The target is the copper homeostasis protein CutC homolog from a Saprospiraceae bacterium.

Target sequence: MYEYFLESCIESLDEAVISQQNGAHQLELCSRLDLDGLTPSIDLLRQILKHVDIPVKVMIRPHHNGFEYSETDSILIRHQINTFKTHNINGIVFGALKDKRLDLELISEVAKWASPLDVTIHKAIDLCEYPLEEITKLKNFPNIKYILSSGQKAEAIKGIDMLTKMKKACGHKLQLIVAGKVTQENLQYLHKKIGAEYYHGRKVVENKKVD

Starting binder sequence: DRGRRLLRDFNRRLRRARAAGDADLAGDLASPLETVARVDGSDASADSLSDDEMARKLMQWIRA

Co-folded model of the target and the binder:
Amino acid sequence: MYEYFLESCIESLDEAVISQQNGAHQLELCSRLDLDGLTPSIDLLRQILKHVDIPVKVMIRPHHNGFEYSETDSILIRHQINTFKTHNINGIVFGALKDKRLDLELISEVAKWASPLDVTIHKAIDLCEYPLEEITKLKNFPNIKYILSSGQKAEAIKGIDMLTKMKKACGHKLQLIVAGKVTQENLQYLHKKIGAEYYHGRKVVENKKVD
Amino acid sequence: DRGRRLLRDFNRRLRRARAAGDADLAGDLASPLETVARVDGSDASADSLSDDEMARKLMQWIRA
Repeated sequence: MYEYFLESCIESLDEAVISQQNGAHQLELCSRLDLDGLTPSIDLLRQILKHVDIPVKVMIRPHHNGFEYSETDSILIRHQINTFKTHNINGIVFGALKDKRLDLELISEVAKWASPLDVTIHKAIDLCEYPLEEITKLKNFPNIKYILSSGQKAEAIKGIDMLTKMKKACGHKLQLIVAGKVTQENLQYLHKKIGAEYYHGRKVVENKKVD
Repeated sequence: DRGRRLLRDFNRRLRRARAAGDADLAGDLASPLETVARVDGSDASADSLSDDEMARKLMQWIRA
């Protein structure tokens, strides 16, 4: 079945290579997945790009102390985008909040800095008071293409009702990436219920060696 | 003023990262300062510039 795409979340070269071997269609590269993912090192990206040929997206998240960014943070974010943008990546992953809403002013600047790369809005959207309204506003940005979400729950299974609403709100313009303990075991059920085309996790592909 | 405030904040965070032994974070914070030092194409290092020079270059980089 190829009605959906698998995005593996990784923080090491070994994980990137194994994920490709096991059928991942794309990668999200982070550091510090124990902190839900921070910006990775550029040296690790370079190693991964030499060893895989599936698309790689890069997390842009300078610290783990919330998603309300200062002006100093925005300078660091801009610098990180400039650094990674010089490499053959397929997009960046970003999110920012202001007062339980997406910080659309900063997100607009990030989209401009990242252009022409695609932008994924990450699970910060799950902390918004009105995530469906935020999704509608995101359609106004030409290179924002993906929303990564667990439906405002710890696990995608628990978030199905909101994920279904989010999928509908994305329409044709945006693609929902379903996250939150997505595994080979629950993947087909989640797809049947939600109908999203993208599924994301650390265990979204088989752990066994193919050979 | 704005440039000096931003530079102080960068330097404060950099000192904190170094005191905590977080070499990766310290590198991440230092990297934009080295880029800023060279915003006009000079070969300057951030360490060789006064705070006033760095603050001015930071504002130049932001406006570019």

Every structure and binding outcome here comes from a computer prediction, not from a measurement.

Q: In the binder's first helix, Leu6 rests against the target's Glu71 and Ile75, while Asp9 touches and hydrogen-bonds to the target's Thr72. With the L6K/D9S mutant, is the binder predicted to become less sticky toward the target?

A: Yes, much less sticky, and the model cannot place it on the target with confidence. Putting a charged lysine beside the oily Ile75 may be costly, but the two mutations cannot be judged separately. The starting design remains the current lead.

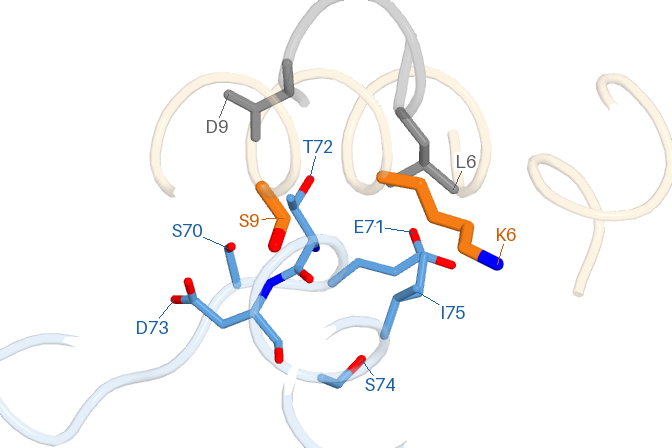
L6K/D9S laid onto the starting pose near target Glu71, Thr72 and Ile75, with old side chains in gray, new ones in orange and target residues in blue. Throughout, dashed lines are the polar contacts of just the one model drawn; a bond that most other predictions lack is treated as absent in the text.

Q: Pro32, in the binder's second helix, lies against the target's Leu76 and His79. Is the P32R mutant a predicted improvement over the current lead?

A: No, it is a large step backward, with no dependable bound arrangement. A leucine and the face of a histidine ring offer little to compensate for burying a charge, so this patch probably prefers a nonpolar partner.

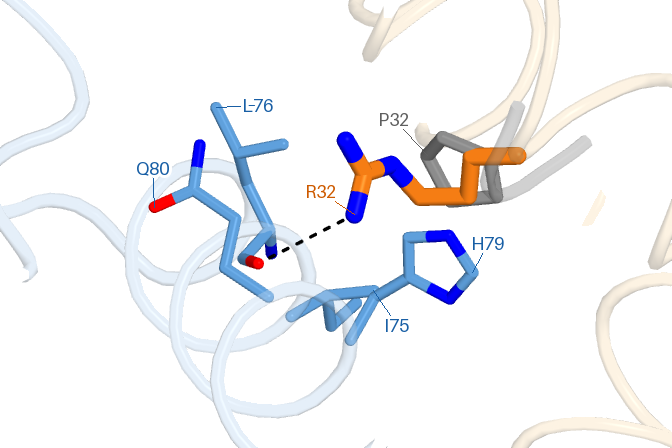
P32R beside target Ile75, Leu76, His79 and Gln80.

Q: The binder's Ser31, in the second helix, only grazes target His79, and its terminal Ala64 only grazes target Arg78. What does S31E/A64E do to the modelled strength of the complex?

A: It weakens it greatly. Glu31 now lies against His79, and Glu64 stays at the fringe of Arg78 without forming a salt bridge. These contacts do not explain the drop.

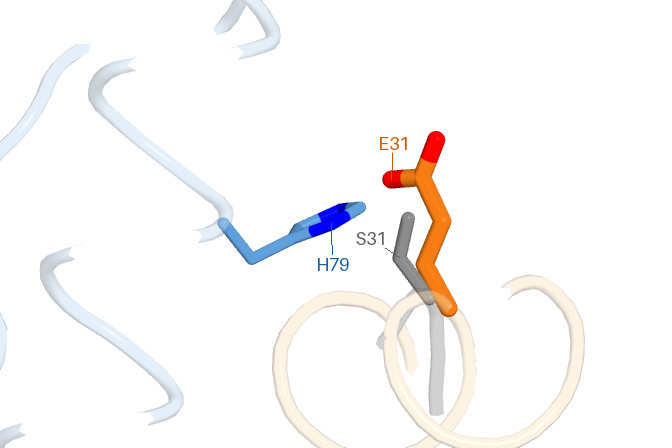
S31E beside target His79.

Q: Binder Val39 sits in a loop with no lasting hold on the target, while Trp61, in the third helix, leans on target Ile75 and Arg78. Is the V39A/W61Y mutant expected to be less sticky?

A: Yes, less sticky. Ala39 stays clear of the target. Tyr61 keeps both of tryptophan's partners and adds a backbone hydrogen bond with Arg78 and another hydrogen bond to target Asn82. The hydrogen bond to target His79 passes from binder Thr35 to Ser31. The added bonds may not repay the loss of the larger ring, though trimming Val39 could also matter.

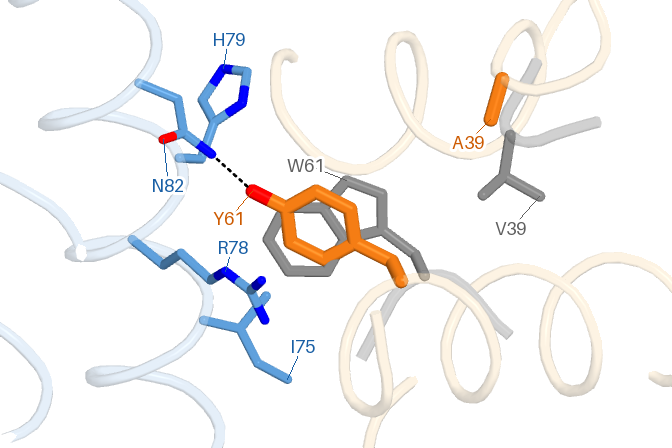
V39A/W61Y, with target Ile75, Arg78, His79 and Asn82.

Q: Binder Ser31 brushes target His79, and its neighbor Pro32 rests on His79 and Leu76. Does the S31D/P32E mutant improve on the current lead in predicted binding?

A: No, it falls far behind, and the model finds no convincing way to dock it. As with arginine, a charge at position 32 probably suits this patch poorly, although the share due to Asp31 is unknown.

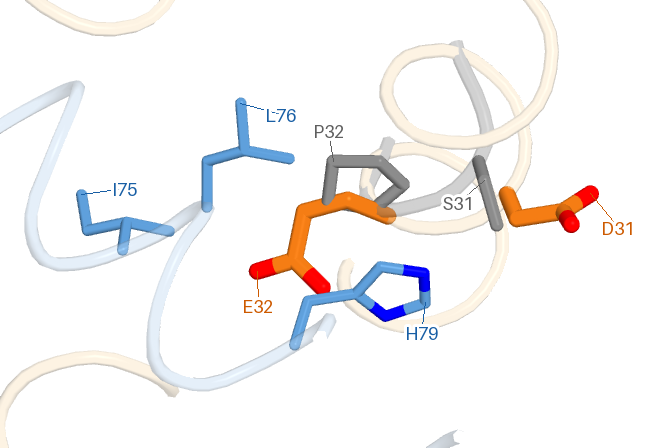
S31D/P32E near target Ile75, Leu76 and His79.

Q: The P32F mutant gives the binder an aromatic ring in place of the proline that touches target Leu76 and His79. What does it do to the computed strength of the complex?

A: It strengthens it, and P32F becomes the current lead. Phe32 lies against target Ile75 and His79 and makes a backbone hydrogen bond with His79. Along the same binder helix, Asp28 gains a hydrogen bond to target Gln80, Leu29 takes over Leu76, and Ser31 bonds to His79. In exchange, binder Thr35 lets go of His79, and Leu58 of Ile75. The uncharged ring likely covers this surface better than proline does, and removing proline may also let the helix settle differently.

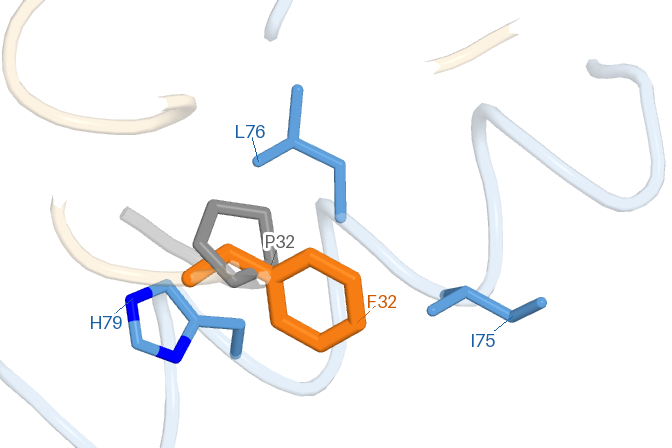
P32F beside target Ile75, Leu76 and His79.

Q: In the current lead, binder Trp61 spans target Ile75, Arg78 and His79. With W61Y alone, is the binder predicted to become less sticky?

A: Yes, less sticky. Tyr61 merely skims those three residues and Asn82, and binder Phe32 loses its backbone hydrogen bond with His79. Both tyrosine mutants fall behind, which suggests that tryptophan's broad double ring is the better cover for the isoleucine and the long stem of the arginine.

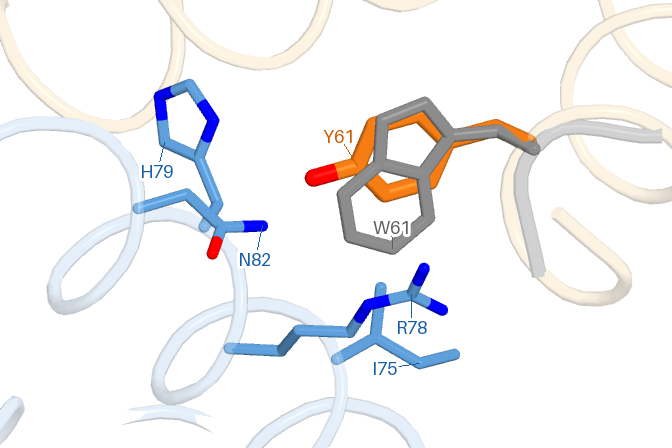
W61Y near target Ile75, Arg78, His79 and Asn82.

Q: Binder Asp9 touches and hydrogen-bonds to target Thr72, and Phe32 covers target Ile75 and His79, with a backbone bond to the latter. Is D9Q/F32V a predicted improvement over the current lead?

A: No, it is a step backward. Gln9 touches Thr72 without the hydrogen bond. Val32 returns to proline's partners, Leu76 and His79, and lacks the backbone bond. Binder Leu6 also leaves Ile75, while Arg13 trades its hydrogen bond to target Ser70 for one to Thr72. Valine may be too short to replace the ring, but Gln9 could contribute too.

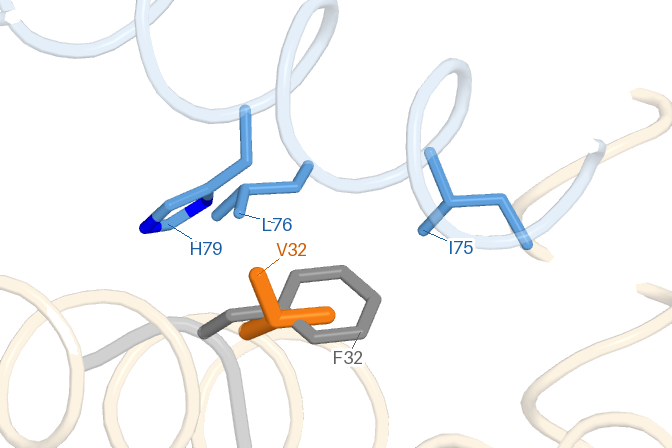
F32V beside target Ile75, Leu76 and His79.

Q: Ala64, at the binder's tail, makes only glancing contact with target Arg78. What does A64E by itself do to the modelled strength of the complex?

A: Nothing notable, so the current lead stays. Glu64 hardly meets Arg78, probably because a flexible chain end leaves it out in the solvent. This points toward S31E as the cause of the earlier S31E/A64E drop, though that mutant still had Pro32.

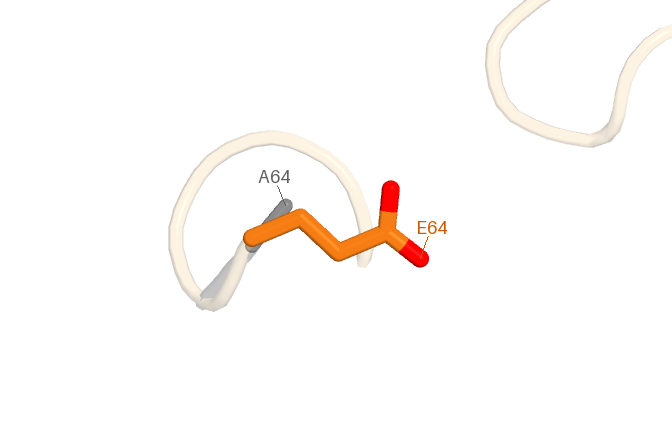
A64E, with no target residue near enough to be drawn.

Q: Asp28, in the binder's second helix, hydrogen-bonds to target Gln80. Is the D28R mutant expected to be less sticky?

A: Yes, less sticky. Arg28 loses that bond and only brushes target Thr39, Pro40 and Gln80. Binder Ser31 and Phe32 both lose their hydrogen bonds with His79, although Phe10 gains contact with target Leu76 and Thr35 with His79. The long, charged side chain seems to find neither an acidic partner nor a snug fit.

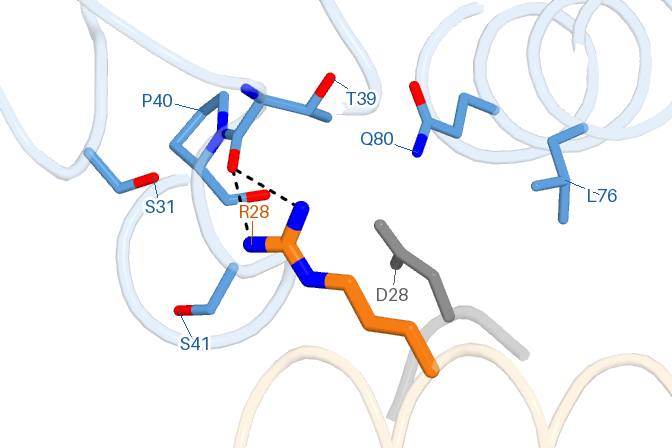
D28R near target Thr39, Pro40, Leu76 and Gln80.

Q: In the binder's first helix, Arg2 forms a salt bridge with target Glu71, and Asp9 rests on and hydrogen-bonds to target Thr72. Does R2L/D9Y improve on the current lead in predicted binding?

A: No, it is a large step backward. Leu2 scarcely reaches Glu71, and Tyr9 touches Thr72 without bonding to it. Binder Leu6 loses Glu71, and Arg13 loses target Ser70 and Thr72. Leucine cannot pair with an acid, so the missing salt bridge is a plausible cause, but the bulky tyrosine may also be responsible.

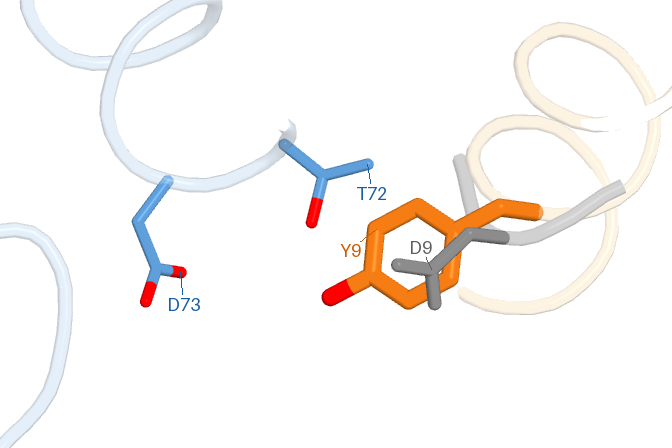
D9Y beside target Thr72 and Asp73.

Q: The A64Q mutant puts a neutral polar side chain at the binder's tail, where alanine just brushes target Arg78. What does it do to the computed strength of the complex?

A: Nothing notable, and it is not carried forward. Gln64 makes a backbone hydrogen bond with Arg78, but such a bond at a loose, exposed end probably adds little.

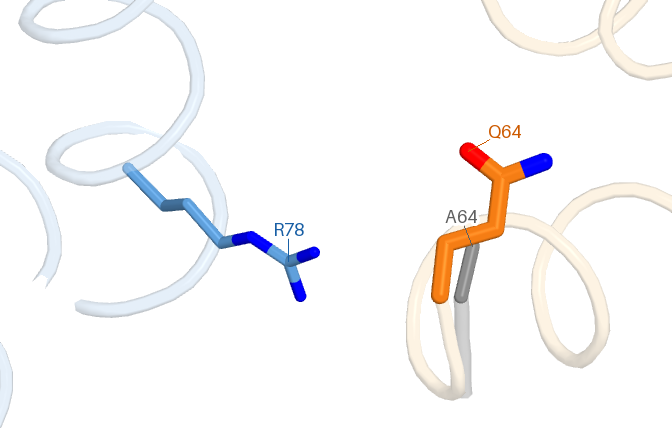
A64Q beside target Arg78.

Q: Binder Leu6 rests on target Glu71 and Ile75, while Phe32 sits on Ile75 and His79 and has a backbone bond with His79. With L6F/F32W, is the binder predicted to become less sticky?

A: Yes, far less sticky. Both larger side chains keep their partners, but the backbone bond at position 32 disappears. Binder Asp28 gains a hydrogen bond to His79, while Ser31 loses its own and Arg13 loses its bond to target Ser70. Two enlarged residues pressing on Ile75 may crowd the interface, though neither can be singled out.

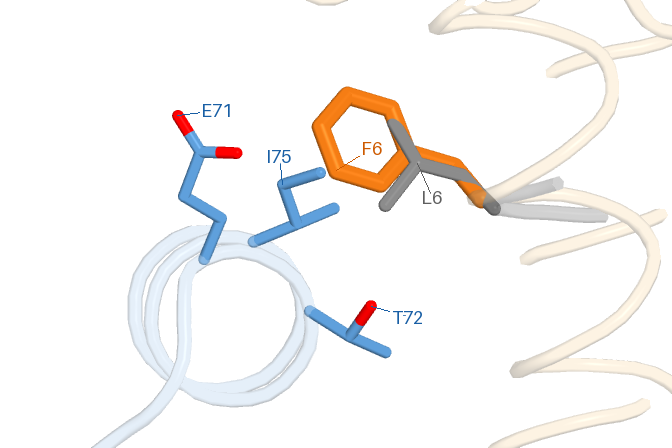
L6F beside target Glu71, Thr72 and Ile75.

Q: In the binder's second helix, Asp28 hydrogen-bonds to target Gln80 and Ser31 to target His79. Is D28W/S31D a predicted improvement over the current lead?

A: Yes, an improvement, and it becomes the current lead, with Phe32 retained. Trp28 nestles among target Thr39, Ile42, His79, Gln80, Thr83 and Phe84 and hydrogen-bonds to the backbone of Pro40. Asp31 keeps the bond to His79, and binder Thr35 regains contact there as Phe32 loses its backbone bond. Tryptophan appears to fill a partly oily pocket that aspartate leaves unused, with a ring NH that suits a backbone carbonyl. That is the likelier source of the gain, but neither mutation is tested alone.

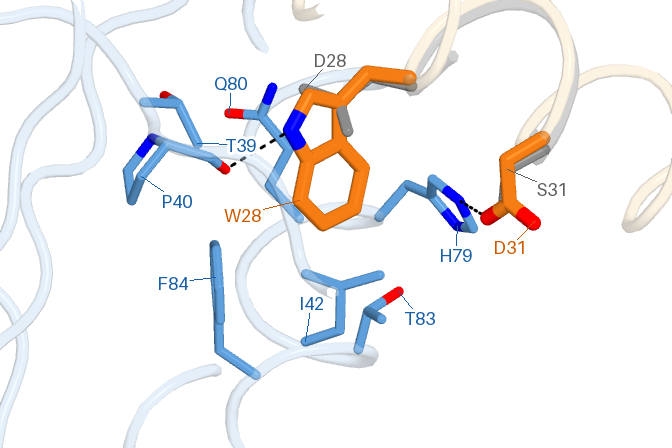
D28W/S31D among target Thr39, Pro40, Ile42, His79, Gln80, Thr83 and Phe84.

Q: Binder Asp9 touches and hydrogen-bonds to target Thr72, while Leu25, in the second helix, only skims target Pro62 and Leu76. What does D9L/L25A do to the modelled strength of the complex?

A: Nothing notable, so the current lead stands. Leu9 still rests on Thr72, and Ala25 makes no lasting contact. Binder Arg13 stops leaning on Thr72 and hydrogen-bonds to it instead of to target Ser70. Asp9's hydrogen bond thus looks replaceable, perhaps because Arg13 supplies another.

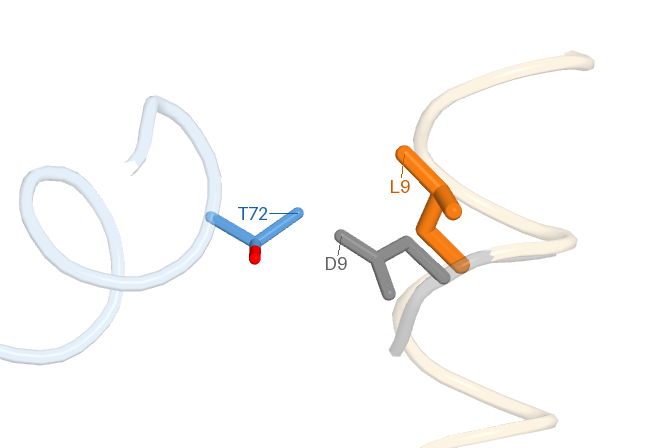
D9L beside target Thr72.

The best design overall carries D28W/S31D/P32F. It is predicted to bind far better than the starting design, with a confidently modelled interface.

Final binder sequence: DRGRRLLRDFNRRLRRARAAGDADLAGWLADFLETVARVDGSDASADSLSDDEMARKLMQWIRA

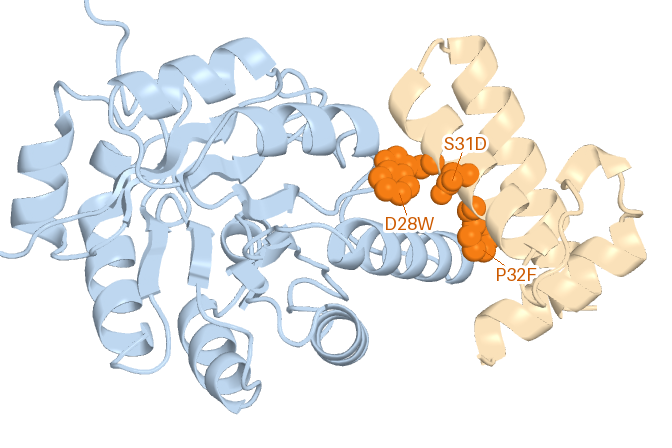
The whole final complex, with the target in pale blue, the binder in pale orange and the side chains that differ from the start as orange spheres.

The predictions favor a binder that covers the target helix from Glu71 to Phe84 with well-fitted nonpolar side chains. Phenylalanine at binder position 32, over target Ile75 and His79, is the best-supported gain. Trp28 fills the pocket beside target Ile42 and Phe84, accompanied by Asp31 bonding to His79, and Trp61 covers Ile75, Arg78 and His79. Binder Leu6, Phe10 and Ile62 complete the ring of contacts around Ile75, and Leu29 covers Leu76. At the polar edge, the best design keeps salt bridges from binder Arg2 to target Glu71 and from Arg13 to Asp73. Binder position 64 is tolerant, and positions 9 and 25 accept leucine and alanine together.

The predictions disfavor a charge at binder position 32, arginine at 28 and tyrosine at 61. With less certainty, because the mutations come in pairs, they also argue against removing Arg2, replacing Leu6 with lysine or phenylalanine, placing glutamate at 31, and using valine or tryptophan at 32. Extra bulk appears to pay only where the target has room for it.